# Side-chain swaps in a minibinder against a Pre-C2HC domain-containing protein

The target was the Pre-C2HC domain-containing protein of *Acanthoscelides obtectus*.

Target sequence (possibly a single domain): MPHHTFPLPSERNIHAVIRGVHATLSEIEIKEELQQRGYSPLHIIRLKRGGGVPMPLVVVILPKIEKSQQLFNEHELLGLAIRVEVQKNSRLIG

Starting binder: MSEKRKKELLKEALKILEERYPSQAQDLKENGAEHLLEMSEEDAIETAVIIVYNYDEYYEELDPEKEEFVRKGIRLIFNQ

Structure prediction before any mutation:
């Protein structure tokens, strides 16, 4: 049977928020560093507020694979102390 | 659905959101329109929720009505 019957909730991409990523780091620099560490980021979005002011928060979307789970153990990125969290909302537990 | 049509639907969804939640509509405009259109529906919905609400650095509880309003708006873009 092919692998395309129906997607299960557990097969959704991982949505992580990385805090502590100083605004001077570009999305390209962040992407390249994550790739260097063996991750496969699908999307990286620097959050902005107040008319486009970049925040020290970055959303990273990763495929649902074992390597991606290791992101939550990272405490440093490009010399910065960071904190990686799952998205907090009523639909996502984990 | 064409990329042009998706952009038109996103504009309409943002206008509707702006009437009820103007600051969240602005957040989406600043952070997300083109990102959302390049994603799967599921990723776009979750990303929009992150953008508009919630990764409040201060750990406040989510407002379920606002969250569902945003989810419904994004879902309509992909199901039109």
């Amino acid at each position: 049977m092919p692998h395309h019957t129906f997607p299960l909730p557990s097969e959704r991409n991982i949505h992580a928020v990385i805090r502590g990523v100083h605004a001077t780091l570009s999305e390209i620099e962040i992407k390249e560093e994550l790739q260097q560490r063996g991750y496969s980021p699908l999307h990286i979005i620097r959050l902005k507020r107040g008319g486009g002011v970049p925040m020290p928060l970055v959303v990273v979307i990763l495929p649902k694979i074992e390597k991606s789970q290791q992101l939550f153990n990272e405490h440093e990125l490009l010399g910065l102390a960071i904190r990686v969290e799952v998205q907090k909302n009523s639909r996502l537990i984990g | 659905m064409s990329e042009k049509r998706k952009k038109e639907l996103l504009k309409e969804a943002l206008k509707i959101l702006e009437e009820r939640y103007p600051s969240q509509a602005q957040d989406l405009k600043e952070n997300g329109a083109e990102h959302l259109l390049e994603m799967s529906e599921e990723d776009a919905i979750e990303t929009a929720v992150i953008i508009v609400y919630n990764y409040d650095e201060y750990y406040e509880e989510l407002d379920p009505e606002k969250e569902e309003f945003v989810r419904k708006g994004i879902r309509l873009i992909f199901n039109q």

All structures and outcomes were predicted rather than measured, and real binding may differ.

## 1. Positions 31 and 67

The first candidate changed binder asparagine 31 to glutamate and glutamate 67 to tyrosine. Asn31 had hydrogen-bonded to the backbone of target Lys48, and Glu67 to target Ser90. Set against the starting parent, its predicted binding was far inferior. No reliable complex emerged, possibly because one or both bonds were disrupted.

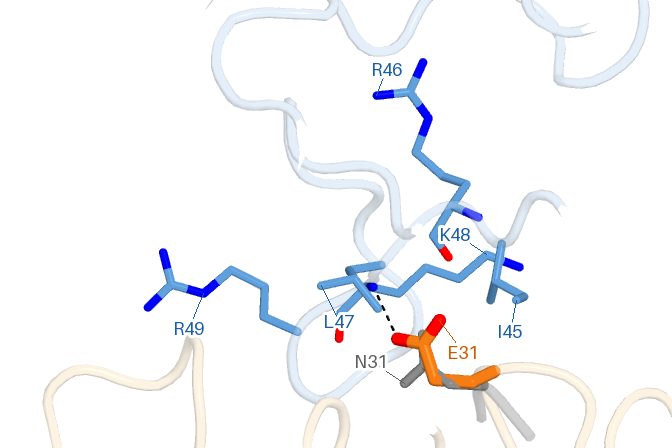
Asparagine 31 (old, gray) to glutamate (new, orange), with target Ile45 through Arg49 in blue. Only one of the repeated predictions is pictured each time, with dashes for its possible hydrogen bonds; the text counts only contacts that most of the models share.

## 2. Positions 38, 47 and 55

The swaps were glutamate 38 to serine, threonine 47 to serine and tyrosine 55 to valine. The first two residues had grazed the target, while Tyr55 lay against its Val17 and Gln87. Together they improved predicted binding, and this candidate became the parent. Val55 met target Arg49, and binder Asp43 and Ile50 settled against target His15. The smaller valine may have allowed closer seating, although no swap was isolated.

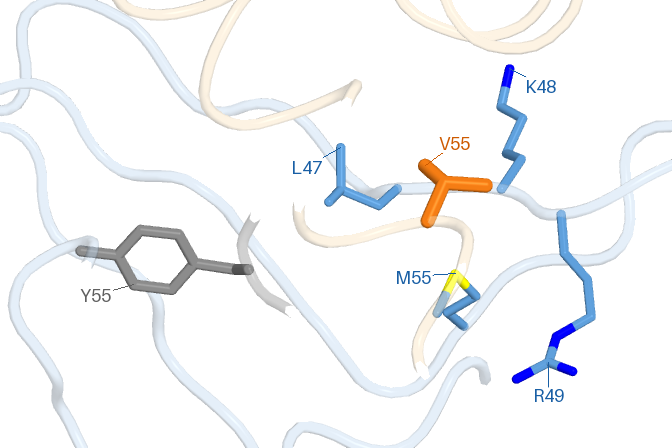
Tyrosine 55 to valine near target Leu47 and Arg49, with the old binder overlaid on the new pose.

## 3. Positions 43 and 53

Aspartate 43 was changed to leucine and tyrosine 53 to glutamine. Asp43 had hydrogen-bonded to target Asn13 and His15, whereas Tyr53 only brushed target Gln87. Predicted engagement faded sharply, and the binder could not be placed reliably. Leucine's side chain cannot form those bonds, making it the likelier cause.

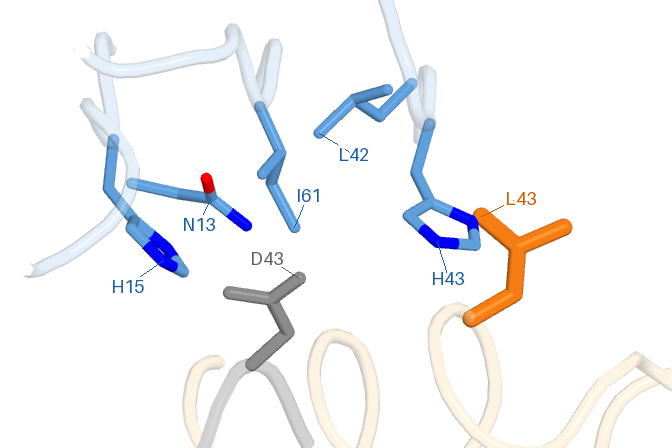
Aspartate 43 to leucine near target Asn13, His15 and Ile61, with the variant overlaid on the parent's pose.

## 4. Positions 43 and 46

This candidate changed aspartate 43 to asparagine and glutamate 46 to valine, two acids that had touched target His15. Of parent and variant, the better predicted binder was the parent, by far. The variant had no dependable pose, suggesting that this patch favors negative charge at one or both positions.

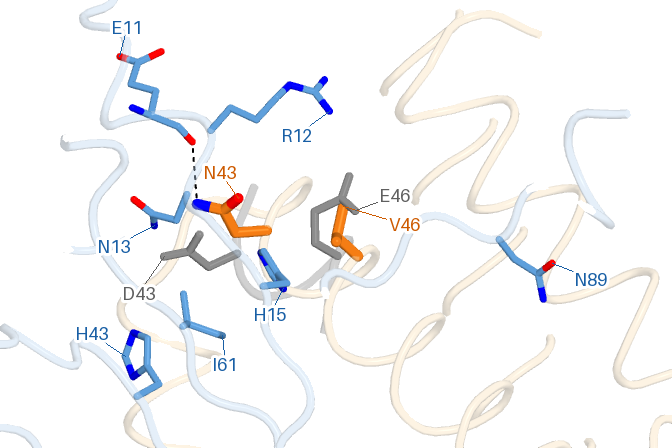
Aspartate 43 to asparagine and glutamate 46 to valine, near target Arg12, Asn13 and His15.

## 5. Positions 30 and 57

Glutamate 30 went to alanine and glutamate 57 to arginine. Glu30 had skimmed the target loop from Lys48 to Gly52, and Glu57 had no persistent partner. Relative to the parent, the predicted outcome was a loss. Binder Val55 parted from target Arg49, and binder Leu62 from target Asn89. Added net positive charge may have suited this basic surface poorly.

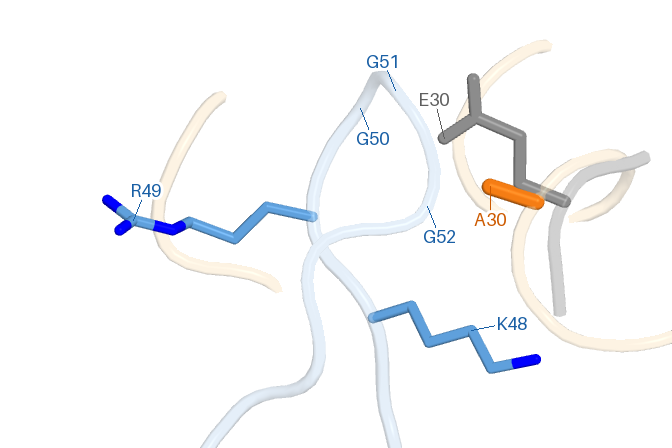
Glutamate 30 to alanine, beside target Lys48 through Gly52.

## 6. Positions 42 and 45

The swaps were glutamate 42 to arginine and isoleucine 45 to tryptophan. Glu42 had rested against target Pro7 and Arg12, while binder Ile45 made no lasting target contact. Compared with the parent, modelled binding was far inferior, with no trustworthy pose. Repulsion from target Arg12 was plausible, as was distortion of the binder by the bulky tryptophan.

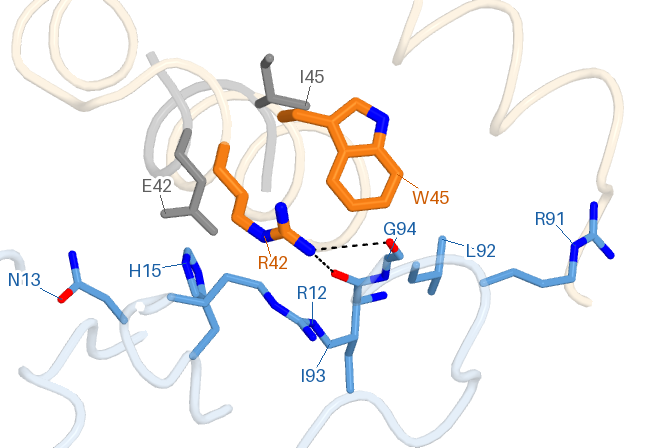
Glutamate 42 to arginine and isoleucine 45 to tryptophan, with target Arg12, His15 and Arg91.

## 7. Positions 31 and 43

Asparagine 31 was changed to leucine and aspartate 43 to glutamate. Asn31 had bonded to the target's Lys48 backbone, and Asp43 to its Asn13 and His15. Introduced together, the swaps severely impaired predicted binding, leaving no credible complex. Leucine lacks the bonding amide, and glutamate may have been too long despite keeping the charge.

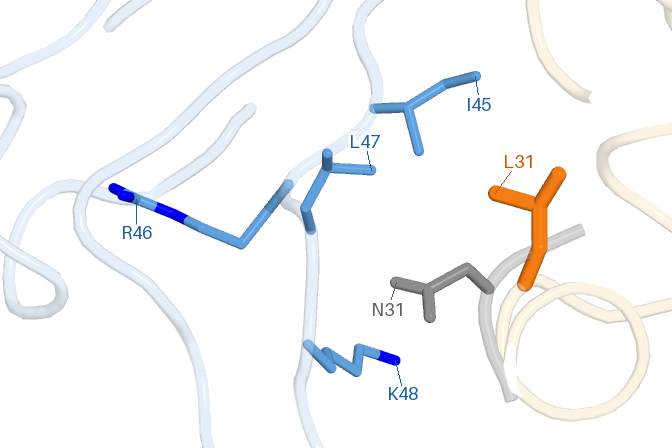
Asparagine 31 to leucine near target Leu47 and Lys48, with the variant overlaid on the parent's pose.

## 8. Positions 41 and 71

This candidate changed glutamate 41 to serine and arginine 71 to glutamate. Glu41 had no regular target partner, while Arg71 lay against target Arg91 despite their like charges. Modelled engagement faded markedly. Glu71 scarcely reached Arg91, and binder Glu67 lost its hydrogen bond to target Ser90. Arginine's long contact surface may have mattered more than the repulsion.

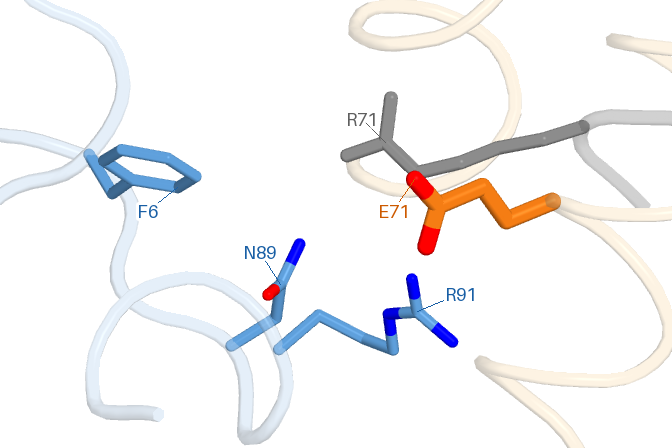
Arginine 71 to glutamate, with target Phe6, Asn89 and Arg91.

## 9. Positions 30 and 62

Glutamate 30 went to leucine and leucine 62 to methionine. Glu30 had brushed the target's Lys48 loop, and Leu62 had touched its Asn89. Neither parent nor variant was the better predicted binder, so the parent stayed. Leu30 remained peripheral and Met62 grazed target Ser90, suggesting some tolerance at both sites.

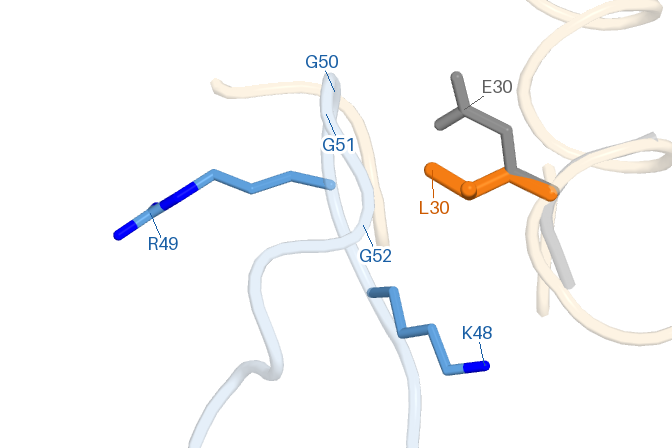
Glutamate 30 to leucine, beside target Lys48 through Gly52.

## 10. Positions 30 and 47

The swaps were glutamate 30 to aspartate and serine 47 back to threonine. Glu30 had lightly touched the target's Lys48 loop, and Ser47 its His15, Ile45 and Ile61. The predicted outcome against the parent was a gain, and both swaps were carried forward. Their contacts remained marginal and did not explain the improvement.

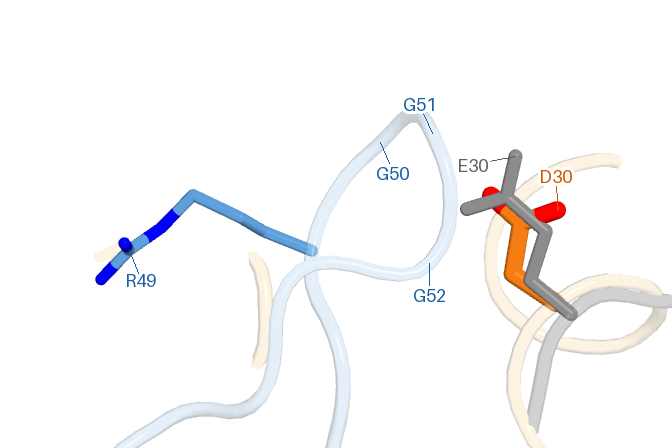
Glutamate 30 to aspartate, beside target Arg49 through Gly52.

## 11. Positions 54 and 61

Asparagine 54 was changed to leucine and glutamate 61 to phenylalanine. Asn54 had hydrogen-bonded to target Arg19 and Gln87, while Glu61 had no stable target contact. Set against the new parent, predicted binding was far inferior. Leu54 touched target Val17 and Leu47, but this nonpolar contact apparently could not replace the hydrogen bonds. Binder Glu67 also lost its bond to the backbone of target Ser90.

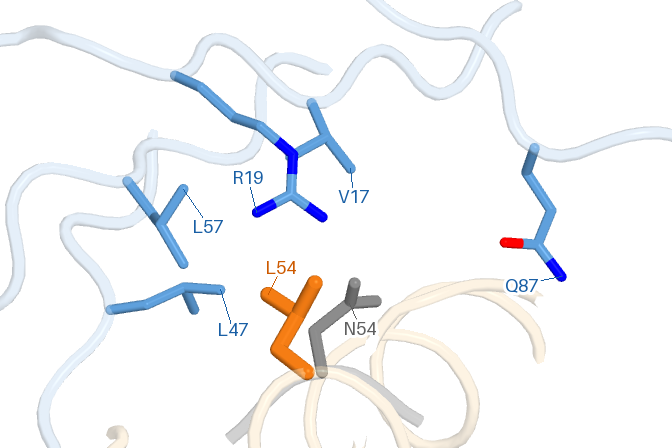
Asparagine 54 to leucine, among target Val17, Arg19, Leu47 and Gln87.

## 12. Positions 46, 57 and 71

This candidate changed glutamate 46 to aspartate, glutamate 57 to tyrosine and arginine 71 to lysine. In the parent, the glutamates formed salt bridges with target Arg12 and Arg49, respectively, and Arg71 touched target Arg91. The combination impaired predicted binding. Asp46 kept its bridge, but Tyr57 had no consistent partner and Lys71 only grazed target Asn89. Lost contact with Arg91 may have contributed, although the swaps could not be separated.

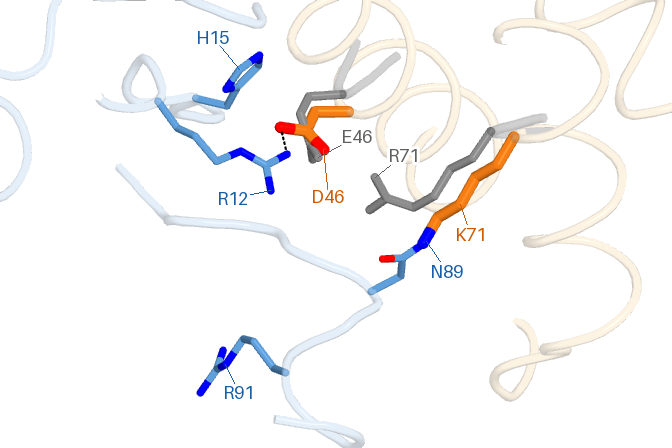
Glutamate 46 to aspartate and arginine 71 to lysine, with target Arg12, His15, Asn89 and Arg91.

## 13. Positions 54 and 67

Asparagine 54 went to aspartate and glutamate 67 to arginine. Asn54 had bonded to target Arg19 and Gln87, and Glu67 to target Ser90. Predicted engagement fell steeply. Asp54 formed a salt bridge with Arg19 and Arg67 bonded to the backbone of target Asn89, but the Gln87 and Ser90 bonds disappeared. Those losses probably outweighed the new pairings.

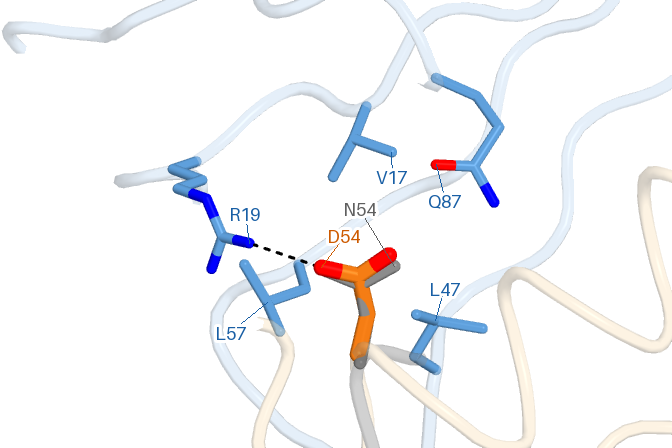
Asparagine 54 to aspartate, near target Arg19, Leu57 and Gln87.

## 14. Positions 57 and 59

The swaps, both in a binder loop, were glutamate 57 to tyrosine and tyrosine 59 to proline. Glu57 had paired with target Arg49, while Tyr59 made no sustained target contact. The better predicted binder was the variant, which became the parent. Neither new residue held a target contact, but binder Glu68 gained a salt bridge with target Arg91. Proline may have acted indirectly by stiffening the loop, though it was not tested alone.

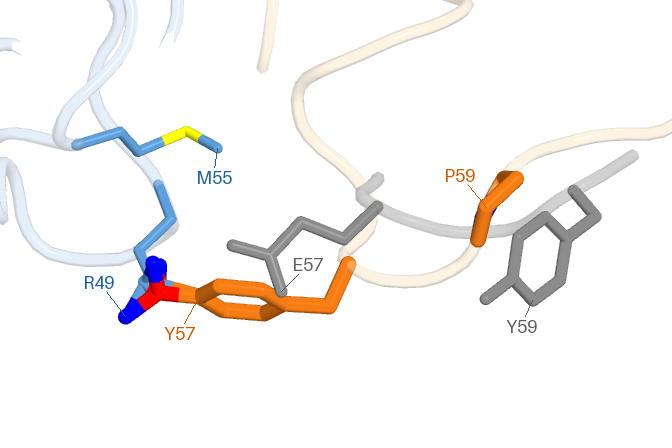
Glutamate 57 to tyrosine and tyrosine 59 to proline, with target Arg49 and Met55.

## 15. Positions 54 and 71

Asparagine 54 was changed to tyrosine and arginine 71 to lysine. Asn54 had bonded to target Arg19 and Gln87, and Arg71 had leaned on target Arg91. Against the parent, the computed outcome was a loss. Tyr54 touched the target's Val17 and Leu57 and bonded to its Glu85 instead, while Lys71 had no lasting partner. Giving up either set of original contacts could have been responsible.

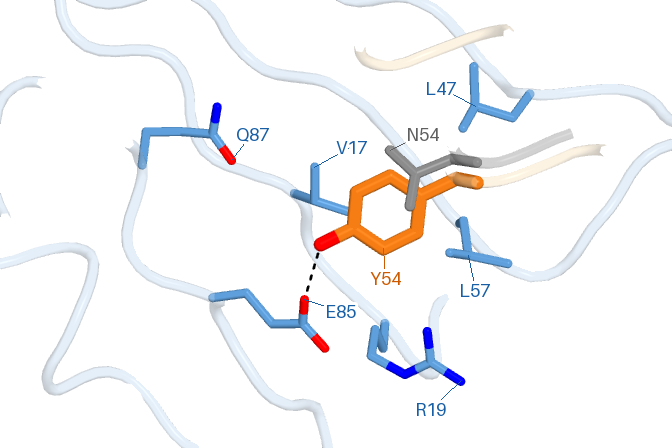
Asparagine 54 to tyrosine, near target Val17, Leu57, Glu85 and Gln87.

## 16. Positions 4 and 54

This candidate changed lysine 4 to alanine and asparagine 54 to tyrosine. Lys4 had no regular target contact, whereas Asn54 linked target Arg19 and Gln87. Predicted binding was inferior to the parent's. Tyr54 again bonded to target Glu85, and binder Tyr53 and Leu62 again lost contacts along target Gln87 to Asn89. Because Arg71 was retained this time, the repeated loss implicated the tyrosine, whose bulk may have displaced its neighbors.

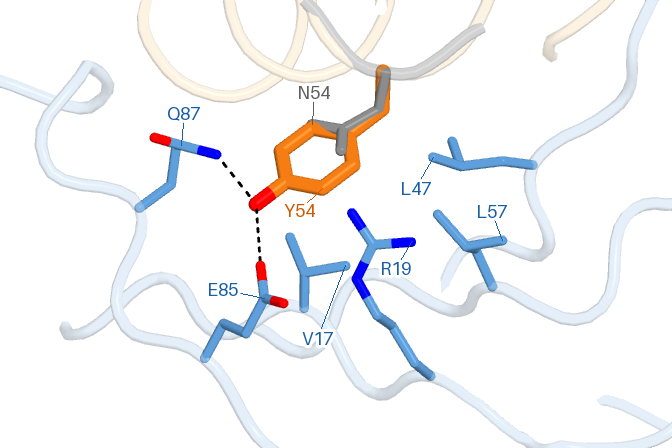
Asparagine 54 to tyrosine, among target Val17, Arg19, Leu47, Leu57 and Glu85.

## Final design and target preferences

Candidate 14 was the best overall, with predicted binding far better than the starting design's. It carried Asp30, Ser38, Val55, Tyr57 and Pro59, with Thr47 restored.

Final binder: MSEKRKKELLKEALKILEERYPSQAQDLKDNGAEHLLSMSEEDAIETAVIIVYNVDYYPEELDPEKEEFVRKGIRLIFNQ

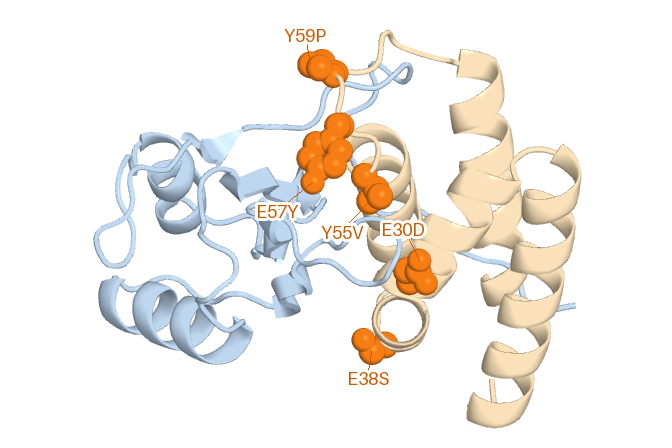
The final complex, with the target pale blue, the binder pale orange and side chains that differ from the start as orange spheres.

The predictions favored an acidic binder helix, with Glu42, Asp43 and Glu46 facing the target's Arg12, Asn13 and His15 patch. Nonpolar Met39, Ile50 and Val55 on the binder covered the target's strands and an adjoining loop. Compact amides were preferred at binder position 31, for the target's Lys48 backbone, and at 54, for its Arg19 and Gln87. Along the target's tail, the favored arrangement bonded binder Glu67 to Ser90 and set binder Glu68 and the long Arg71 against Arg91.

Candidates that replaced binder Asn31, Glu42, Asp43, Glu46, Asn54, Glu67 or Arg71 were all predicted to bind worse, even with conservative swaps, although each carried more than one change. The predictions therefore favored preserving this polar network, avoiding trades of its hydrogen bonds for bulk or new charge pairs, and making adjustments at the rim and in the loop after binder Asn54.